The starting design is an antibody Fv modelled against a DUF6504 domain-containing protein from Candidatus Hakubella thermalkaliphila. All structures and binding effects described here are computed, and none has been measured.

Target sequence: MSKLYHEPIEVEFTKDGFRSFRWRGNYYRIQRVCGLWRERHGWWAQEGEVERLHLRVEAHNQGIYDLYRDRTKGRWYLERIWD

Starting design: VH: DVQLQESGPSLVKPSQTLSLTCSVTGDTDEFDIWSWIRKFPGNRLEYMGYVFLSSITFYNPSLKSRISITRDTSKNQYYLDLNSVTTEDTATYYCANDLLDYWGQGTLVTVSA VL: DIVLTQSPATLSVTPGNSVSLSCRASQSVGSNLHWYQQKSHESPRLLIKYASTRHSGIPSRFSGSGSGTDFTLSINSVETEDFGMYFCQQSRNQNYTFGGGTKLEIK

Here is the predicted structure of the unmutated complex.
């Protein structure tokens, strides 16, 4: 079961990888990246298609989170939390 | 727009490690994904894998025990290491972005005794 | 692996005529199928992305169609600059695969 969001997050990357993200004041330390994919988005729009870079991550709390980066503005969002 | 250029040896002996460098210039950011592809004699193309943020990689399962793709962000350079090569690894090697819409010019590597 | 089978292997055409190139996938790739041109001593050039979307700068005589497992690249009124190799490539998963290619040559 999962809950769908689409809320901005603050991310921290280091030269060693993806360290953490913050969402609604909570801090989530990343243990591993479980998946990475791109999604075609907005191909129907006048300005043309954009792509989102998606990450599925496991945090320290063993939670699974789907995150994505809006390539146009470079912002990161929480898409989904998995139970 | 980006420009990619492969560099490295054109001749490698069997059992050695093939090492190539991809130099990238132009409009890049830290979230770019960089790929390696090779083209065998006879026009067969094989996707080898990618690197994202110095530590997140994908390797073609046929190459997983022999391949390493790494990155030096300070030099905007990406590296391919292919261990224990045989003559079957003779190919033209390309680097490209993740969408495969920007490619380097390719470099022919011959594996021969 | 998702196997892409291209046909025909070689296609001879007189400039000015139109042609269609086929790519068949061993399992559905949805619309995650892309077409490339490669001329002698050049790198591959993206023509069509996501089955039917022409890449920036590609002439309108190139078009793509299909979804799932059967895909077609069409070239209306072939020009002499169009001769060379054509490849399809799938991105349904991160282990990208390519078709074996179709050589377009002058008749």
């Amino acid at each position: 079961m999962s809950k769908l969001y689409h809320e901005p997050i603050e991310v921290e990357f280091t030269k060693d990888g993806f360290r953490s993200f913050r969402w609604r004041g909570n801090y989530y330390r990343i243990q591993r990246v479980c998946g990475l994919w791109r999604e075609r988005h907005g191909w129907w729009a006048q300005e043309g298609e954009v792509e989102r870079l998606h990450l599925r991550v496991e945090a320290h709390n063993q939670g699974i989170y789907d995150l994505y980066r809006d390539r146009t503005k470079g912002r990161w969002y929480l898409e989904r939390i998995w139970d | 727009d980006v420009q990619l250029q492969e560099s490295g040896p054109s001749l490698v002996k069997p059992s050695q490690t093939l090492s190539l460098t991809c130099s990238v210039t132009g409009d890049t950011d830290e979230f770019d994904i960089w790929s390696w592809i090779r083209k065998f004699p006879g026009n067969r193309l094989e996707y080898m894998g990618y690197v994202f943020l110095s530590s997140i990689t994908f390797y073609n399962p046929s190459l997983k025990s022999r391949i390493s793709i790494t990155r030096d962000t300070s030099k905007n350079q990406y590296y391919l290491d292919l261990n224990s090569v045989t003559t079957e690894d003779t190919a033209t090697y390309y680097c490209a972005n993740d969408l495969l819409d920007y490619w380097g010019q390719g470099t022919l590597v011959t594996v021969s005794a | 692996d998702i196997v892409l089978t291209q046909s025909p292997a070689t296609l001879s055409v007189t400039p000015g005529n139109s042609v269609s190139l086929s790519c068949r996938a061993s399992q559905s790739v949805g619309s995650n199928l892309h077409w490339y041109q490669q001329k002698s001593h050049e790198s591959p050039r993206l023509l069509i992305k996501y089955a039917s979307t022409r890449h920036s700068g590609i002439p309108s005589r190139f078009s793509g169609s299909g979804s799932g497992t059967d895909f077609t690249l069409s070239i209306n009124s072939v020009e002499t600059e169009d001769f060379g190799m054509y490849f399809c490539q799938q991105s349904r998963n991160q282990n990208y695969t390519f078709g074996g290619g179709t050589k377009l040559e002058i008749k």

Numbering runs sequentially along each chain, and binder residues are marked heavy or light. The Fv sits mainly on the target's strands. Heavy I33 and F52 rest against target L36, with F52 also reaching target L53. Heavy L53 meets target F13, heavy I56 meets target V33, and heavy F31 lies against target F13, R69 and W76.

Polar contacts accompany this hydrophobic patch. Heavy D29 and D98 form salt bridges with target R69 and R38 respectively, and heavy S55 hydrogen-bonds to the backbone of target D16. Heavy L99 leans on target R38, and light Y50 on target R40.

Each variant is compared with its parent, the best design up to that point.

## Variant 1

What does light N95L, in CDR-L3, do?

Result: Predicted binding is essentially unchanged, and the parent stays. Neither asparagine nor leucine makes lasting contact with the target, so the added hydrophobic surface apparently has nothing to bury against.

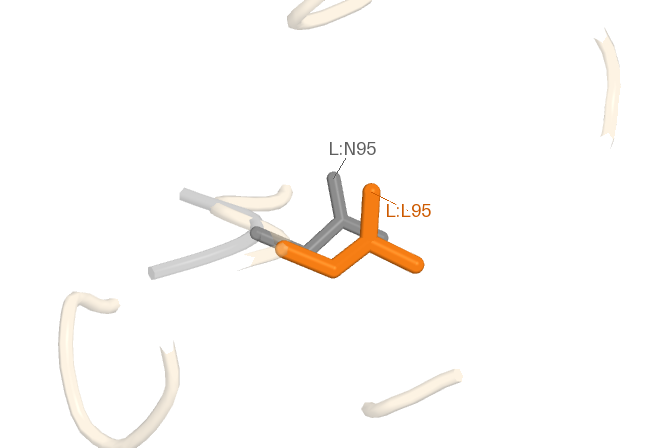
Light N95L has no target residue near enough to draw; close-ups show the old side chain in gray, the new in orange and target residues in blue. Only one of the repeated predictions is pictured each time, with dashes for its possible hydrogen bonds; only those that persist from model to model count as bonds in the text.

## Variant 2

How does heavy S55K, in CDR-H2, compare?

Result: It ranks about level with the parent and is not kept. Lysine replaces serine's hydrogen bond to the target D16 backbone with packing and a salt bridge to that residue.

The pose also moves. Heavy D32 takes over the target R69 salt bridge from heavy D29, heavy I33 reaches target L53, and heavy I56 reaches target G17. Heavy F31 leaves target F13 and R69. These gains and losses may simply cancel.

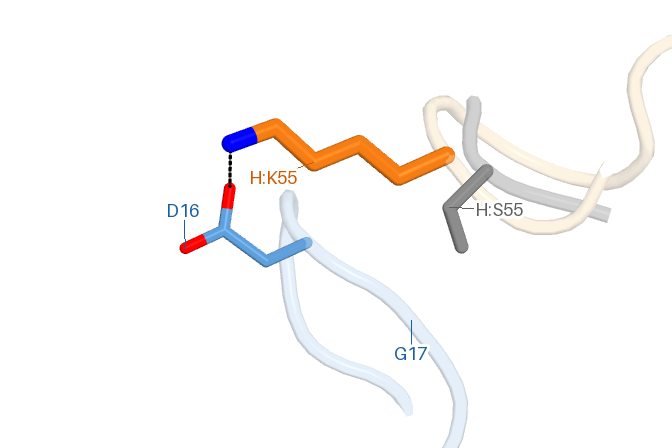
Heavy S55K is shown with target D16 and G17.

## Variant 3

What follows from heavy I33P, in CDR-H1?

Result: The predicted effect is negative, so the parent stands. Isoleucine lies against target L36, whereas the proline variant cannot be placed reliably on the target. Proline has less reach, lacks a backbone NH and restricts the chain's shape, any of which could disturb this contact.

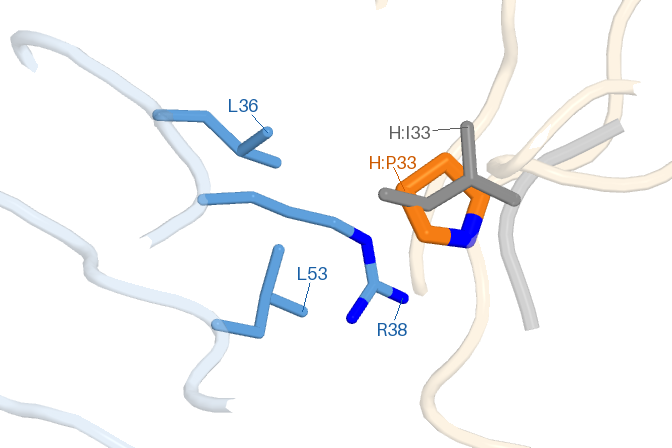
Heavy I33P is shown with target L36, R38 and L53.

## Variant 4

How does heavy F52Y, in CDR-H2, fare together with light K49M/Y50L, in the framework and CDR-L2?

Result: The combination underperforms in silico and is dropped. No dependable pose emerges. In the parent, heavy F52 touches target L36 and L53, light Y50 touches target R40, and light K49 has no stable partner. A hydroxyl among leucines could be costly, as could losing the ring beside the arginine, but these effects cannot be separated.

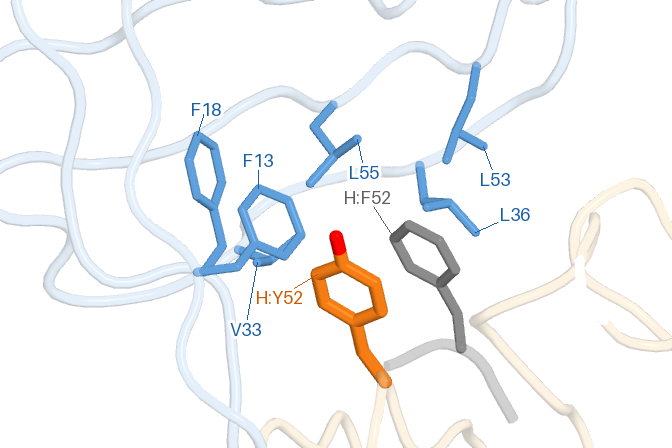
Heavy F52Y is shown with target F13, F18, V33, L36, L53 and L55.

## Variant 5

What happens with heavy D29S, in CDR-H1?

Result: The computed effect is neutral, and the parent is retained. Serine gives up the salt bridge to target R69 and finds no regular partner. The binder shifts so that heavy D32 pairs with R69 and light Y50 meets target E51, while heavy F31 loses target F13, R69 and W76. The neighboring aspartate plausibly compensates for the missing one.

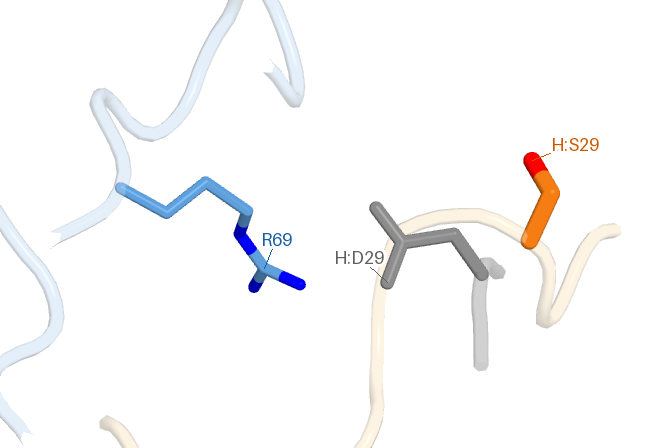
Heavy D29S is shown with target R69.

## Variant 6

What is the effect of heavy D29G/F31V/S54K, spanning CDR-H1 and CDR-H2?

Result: This variant ranks worse and is set aside. Its placement is too uncertain to describe new contacts. It removes the acid facing target R69, shrinks the ring lying on target F13, R69 and W76, and adds a positive charge where serine grazes target K15.

Variant 5 loses those same heavy D29 and F31 contacts at no evident cost. Glycine's flexibility or repulsion between the lysines may therefore matter, but no mutation can be singled out.

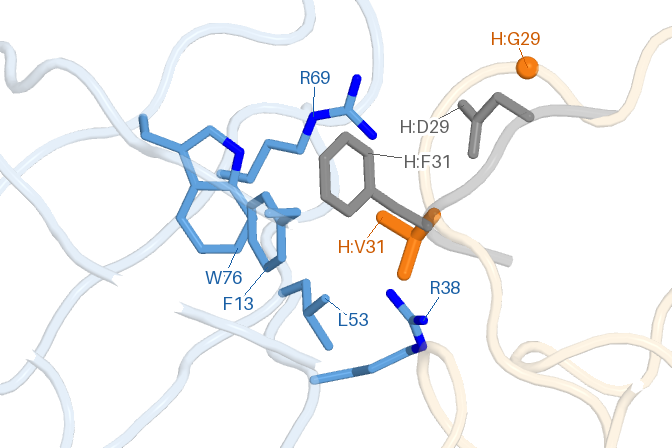
Heavy D29G/F31V is shown with target F13, R38, L53, R69 and W76.

## Variant 7

How does heavy F52V, in CDR-H2, perform?

Result: Predicted binding is reduced, and the parent remains. Phenylalanine spans target L36 and L53, but with valine the model settles on no trustworthy arrangement. Valine is hydrophobic but much shorter, which suggests that this site needs bulk too.

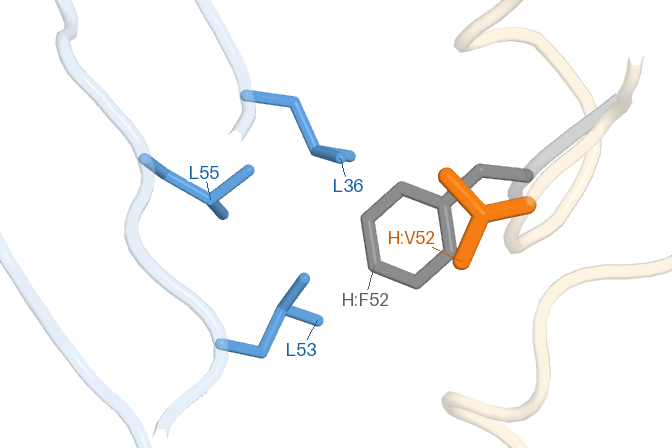
Heavy F52V is shown with target L36, L53 and L55.

## Variant 8

What does heavy Y50N, in CDR-H2, change?

Result: The ranking hardly moves, so the mutation is not adopted. Tyrosine only brushes target L36, and asparagine makes no persistent contact. Elsewhere, heavy I33 gains target L53 and light Q94 gains target L36. The ring seems to contribute little in this parent.

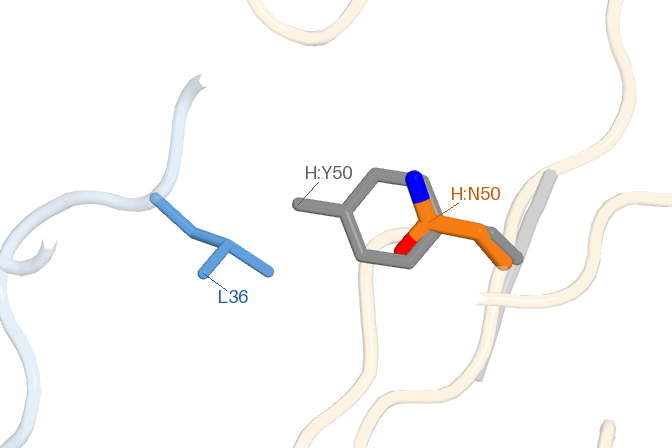
Heavy Y50N is shown with target L36.

## Variant 9

Where does heavy F52N leave the design?

Result: The mutation is computed to be unfavorable and is discarded. Phenylalanine's packing on target L36 and L53 gives way to an unresolved pose. Asparagine is small and polar, and leucine side chains offer its amide no hydrogen bonds. Together with F52V, this points to a need for a large nonpolar group.

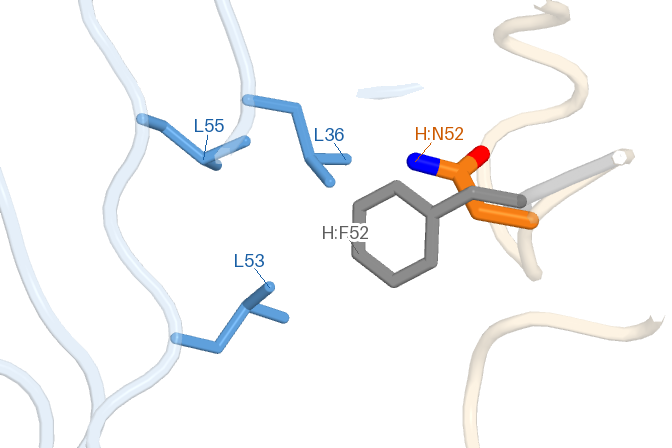
Heavy F52N, laid onto the parent's pose, is shown with target L36, L53 and L55.

## Variant 10

What comes of heavy I33L, in CDR-H1, with light S91N/N93I, in CDR-L3?

Result: The combination ranks far better and becomes the parent. Heavy L33 keeps isoleucine's contact with target L36. Light N91 skims target W37, where serine had no regular contact, and light position 93 stays unengaged.

The binder also settles differently. Heavy S55 gains packing against target D16 and a hydrogen bond to the target G17 backbone, and heavy I56 meets G17. The bridge from heavy D29 to target R69 disappears. Leucine's different branching may help seat CDR-H2 more closely, but the gain can be credited only to the mutations as a set.

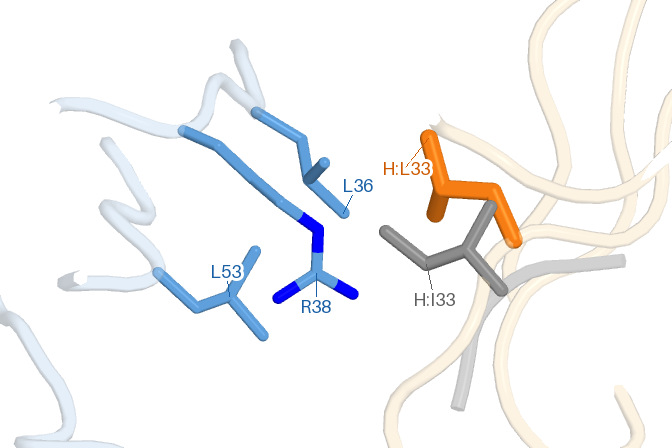
Heavy I33L is shown with target L36, R38 and L53.

## Variant 11

How does heavy T28S, in CDR-H1, compare?

Result: Predicted binding is improved, and the mutation is carried forward. Serine lacks threonine's methyl group, but neither residue holds a contact with the target. The contacts do not explain this outcome.

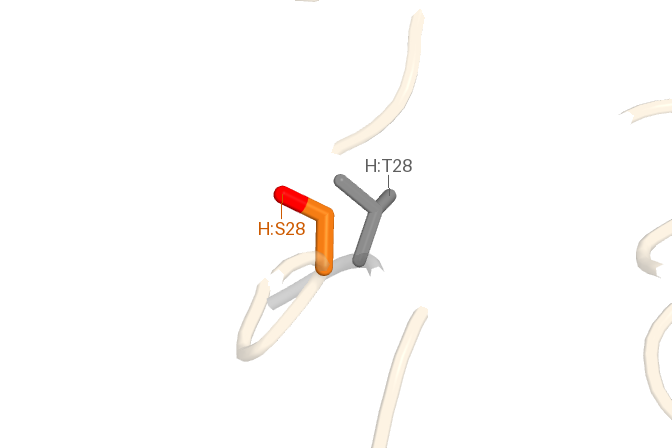
Heavy T28S is shown with no target residue close enough to draw.

## Variant 12

What does heavy S54G, in CDR-H2, do?

Result: It performs much like the parent in silico and is not kept. Serine lightly touches target T14 and K15, and glycine loses that contact. Next door, heavy S55 trades its hydrogen bond to the target K15 backbone for packing against that residue. The side chain at heavy 54 appears dispensable.

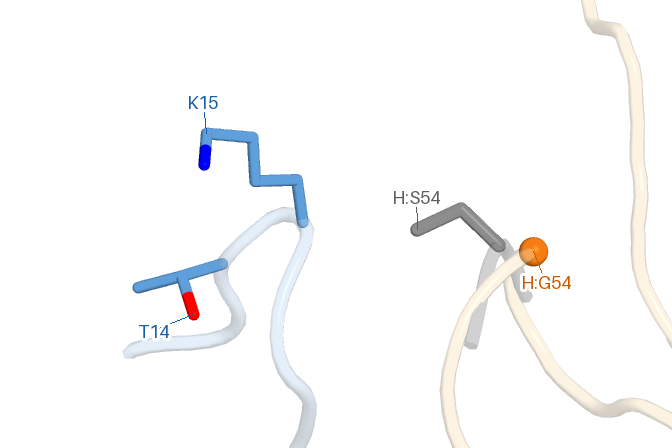
Heavy S54G is shown with target T14 and K15.

## Variant 13

How does heavy E30K/L53V, in CDR-H1 and CDR-H2, fare with light Y50Q, in CDR-L2?

Result: The predicted effect is strongly negative, and the parent stays. The model yields no credible bound arrangement. In the parent, heavy E30 makes a backbone hydrogen bond with target T72, heavy L53 rests on target F13, and light Y50 lies against target R40 and E51. Reversing a charge, shortening a hydrophobic side chain and removing a ring could each hurt, and their shares are unknown.

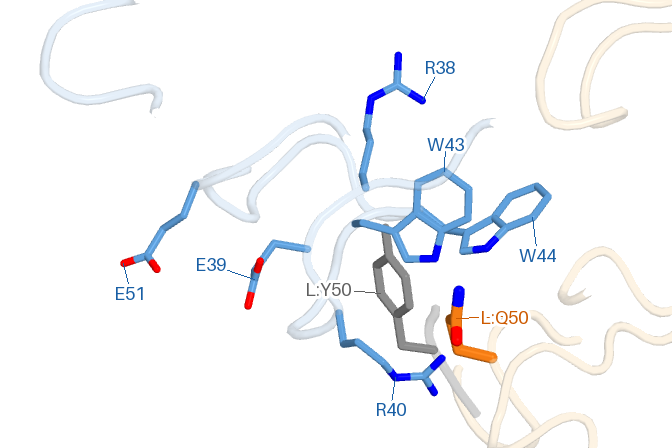
Light Y50Q is shown with target R38, E39, R40, W43, W44 and E51.

## Variant 14

What follows from heavy Y50I?

Result: This variant outperforms the parent in silico and replaces it. Tyrosine in this parent packs against target L36, while isoleucine only grazes it. However, heavy L33 gains target L53, heavy F52 gains target F13, and heavy F58 gains target V33. Heavy S55 loses its packing on target D16.

A smaller side chain may let its neighbors close in. Asparagine is also smaller but is neutral in variant 8, so nonpolar character may matter too, although the parents differ.

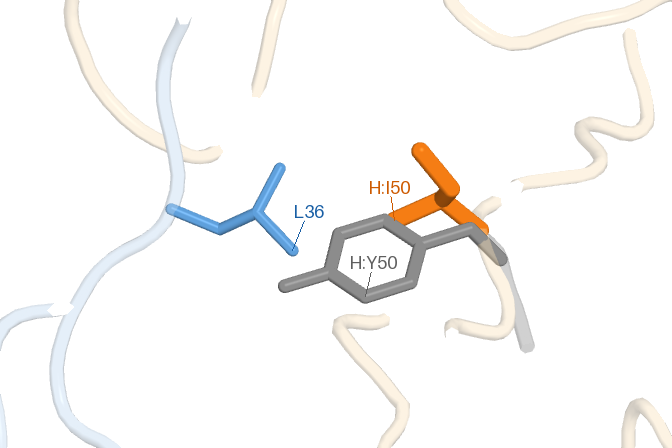
Heavy Y50I is shown with target L36.

## Variant 15

What is the effect of light Y50F?

Result: Predicted binding stays about the same, and the parent is kept. Removing the hydroxyl costs a hydrogen bond to target E51. The ring still lies against target R40 and E51 and now reaches target R38 and E39, while light Q94 gains a hydrogen bond to the target L36 backbone. These additions plausibly offset the loss.

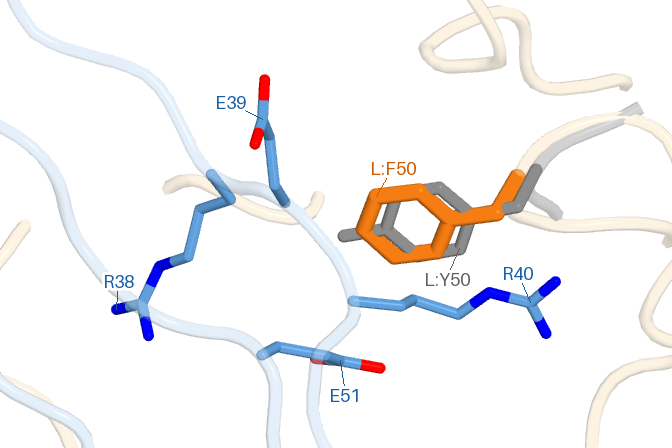
Light Y50F is shown with target R38, E39, R40 and E51.

## What the target wants

The best design is variant 14, carrying heavy T28S/I33L/Y50I and light S91N/N93I. It ranks far better than the start, and its interface is predicted with confidence.

Final design: VH: DVQLQESGPSLVKPSQTLSLTCSVTGDSDEFDLWSWIRKFPGNRLEYMGIVFLSSITFYNPSLKSRISITRDTSKNQYYLDLNSVTTEDTATYYCANDLLDYWGQGTLVTVSA VL: DIVLTQSPATLSVTPGNSVSLSCRASQSVGSNLHWYQQKSHESPRLLIKYASTRHSGIPSRFSGSGSGTDFTLSINSVETEDFGMYFCQQNRIQNYTFGGGTKLEIK

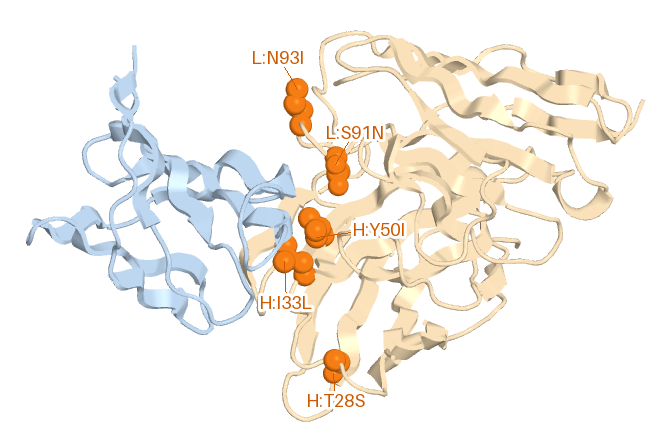
The whole final complex is shown with the target in pale blue, the binder in pale orange and side chains that differ from the start as orange spheres.

The predictions favor hydrophobic coverage of the target's strands. Heavy 52 calls for a large nonpolar ring, with phenylalanine touching target F13, L36, L53, L55 and W76. Around it, heavy L33 covers target L36 and L53, heavy L53 meets target F13, and heavy I56 and F58 converge on target V33. Isoleucine is preferred to tyrosine at heavy 50, apparently leaving room for this packing.

The modelled polar contacts pair heavy D32 with target R69, heavy D98 with target R38, and light K49 with target E51. Heavy S55, light N32 and light Y96 hydrogen-bond to the target backbone. Either tyrosine or phenylalanine suits light 50, beside target R40 and E51.

The predictions argue against proline at heavy 33 and small residues at heavy 52. Replacing the ring at light 50 is suspect, but is tested only alongside other mutations. An added charge pair at heavy 55 or a hydrophobic side chain at light 95 brings no computed gain.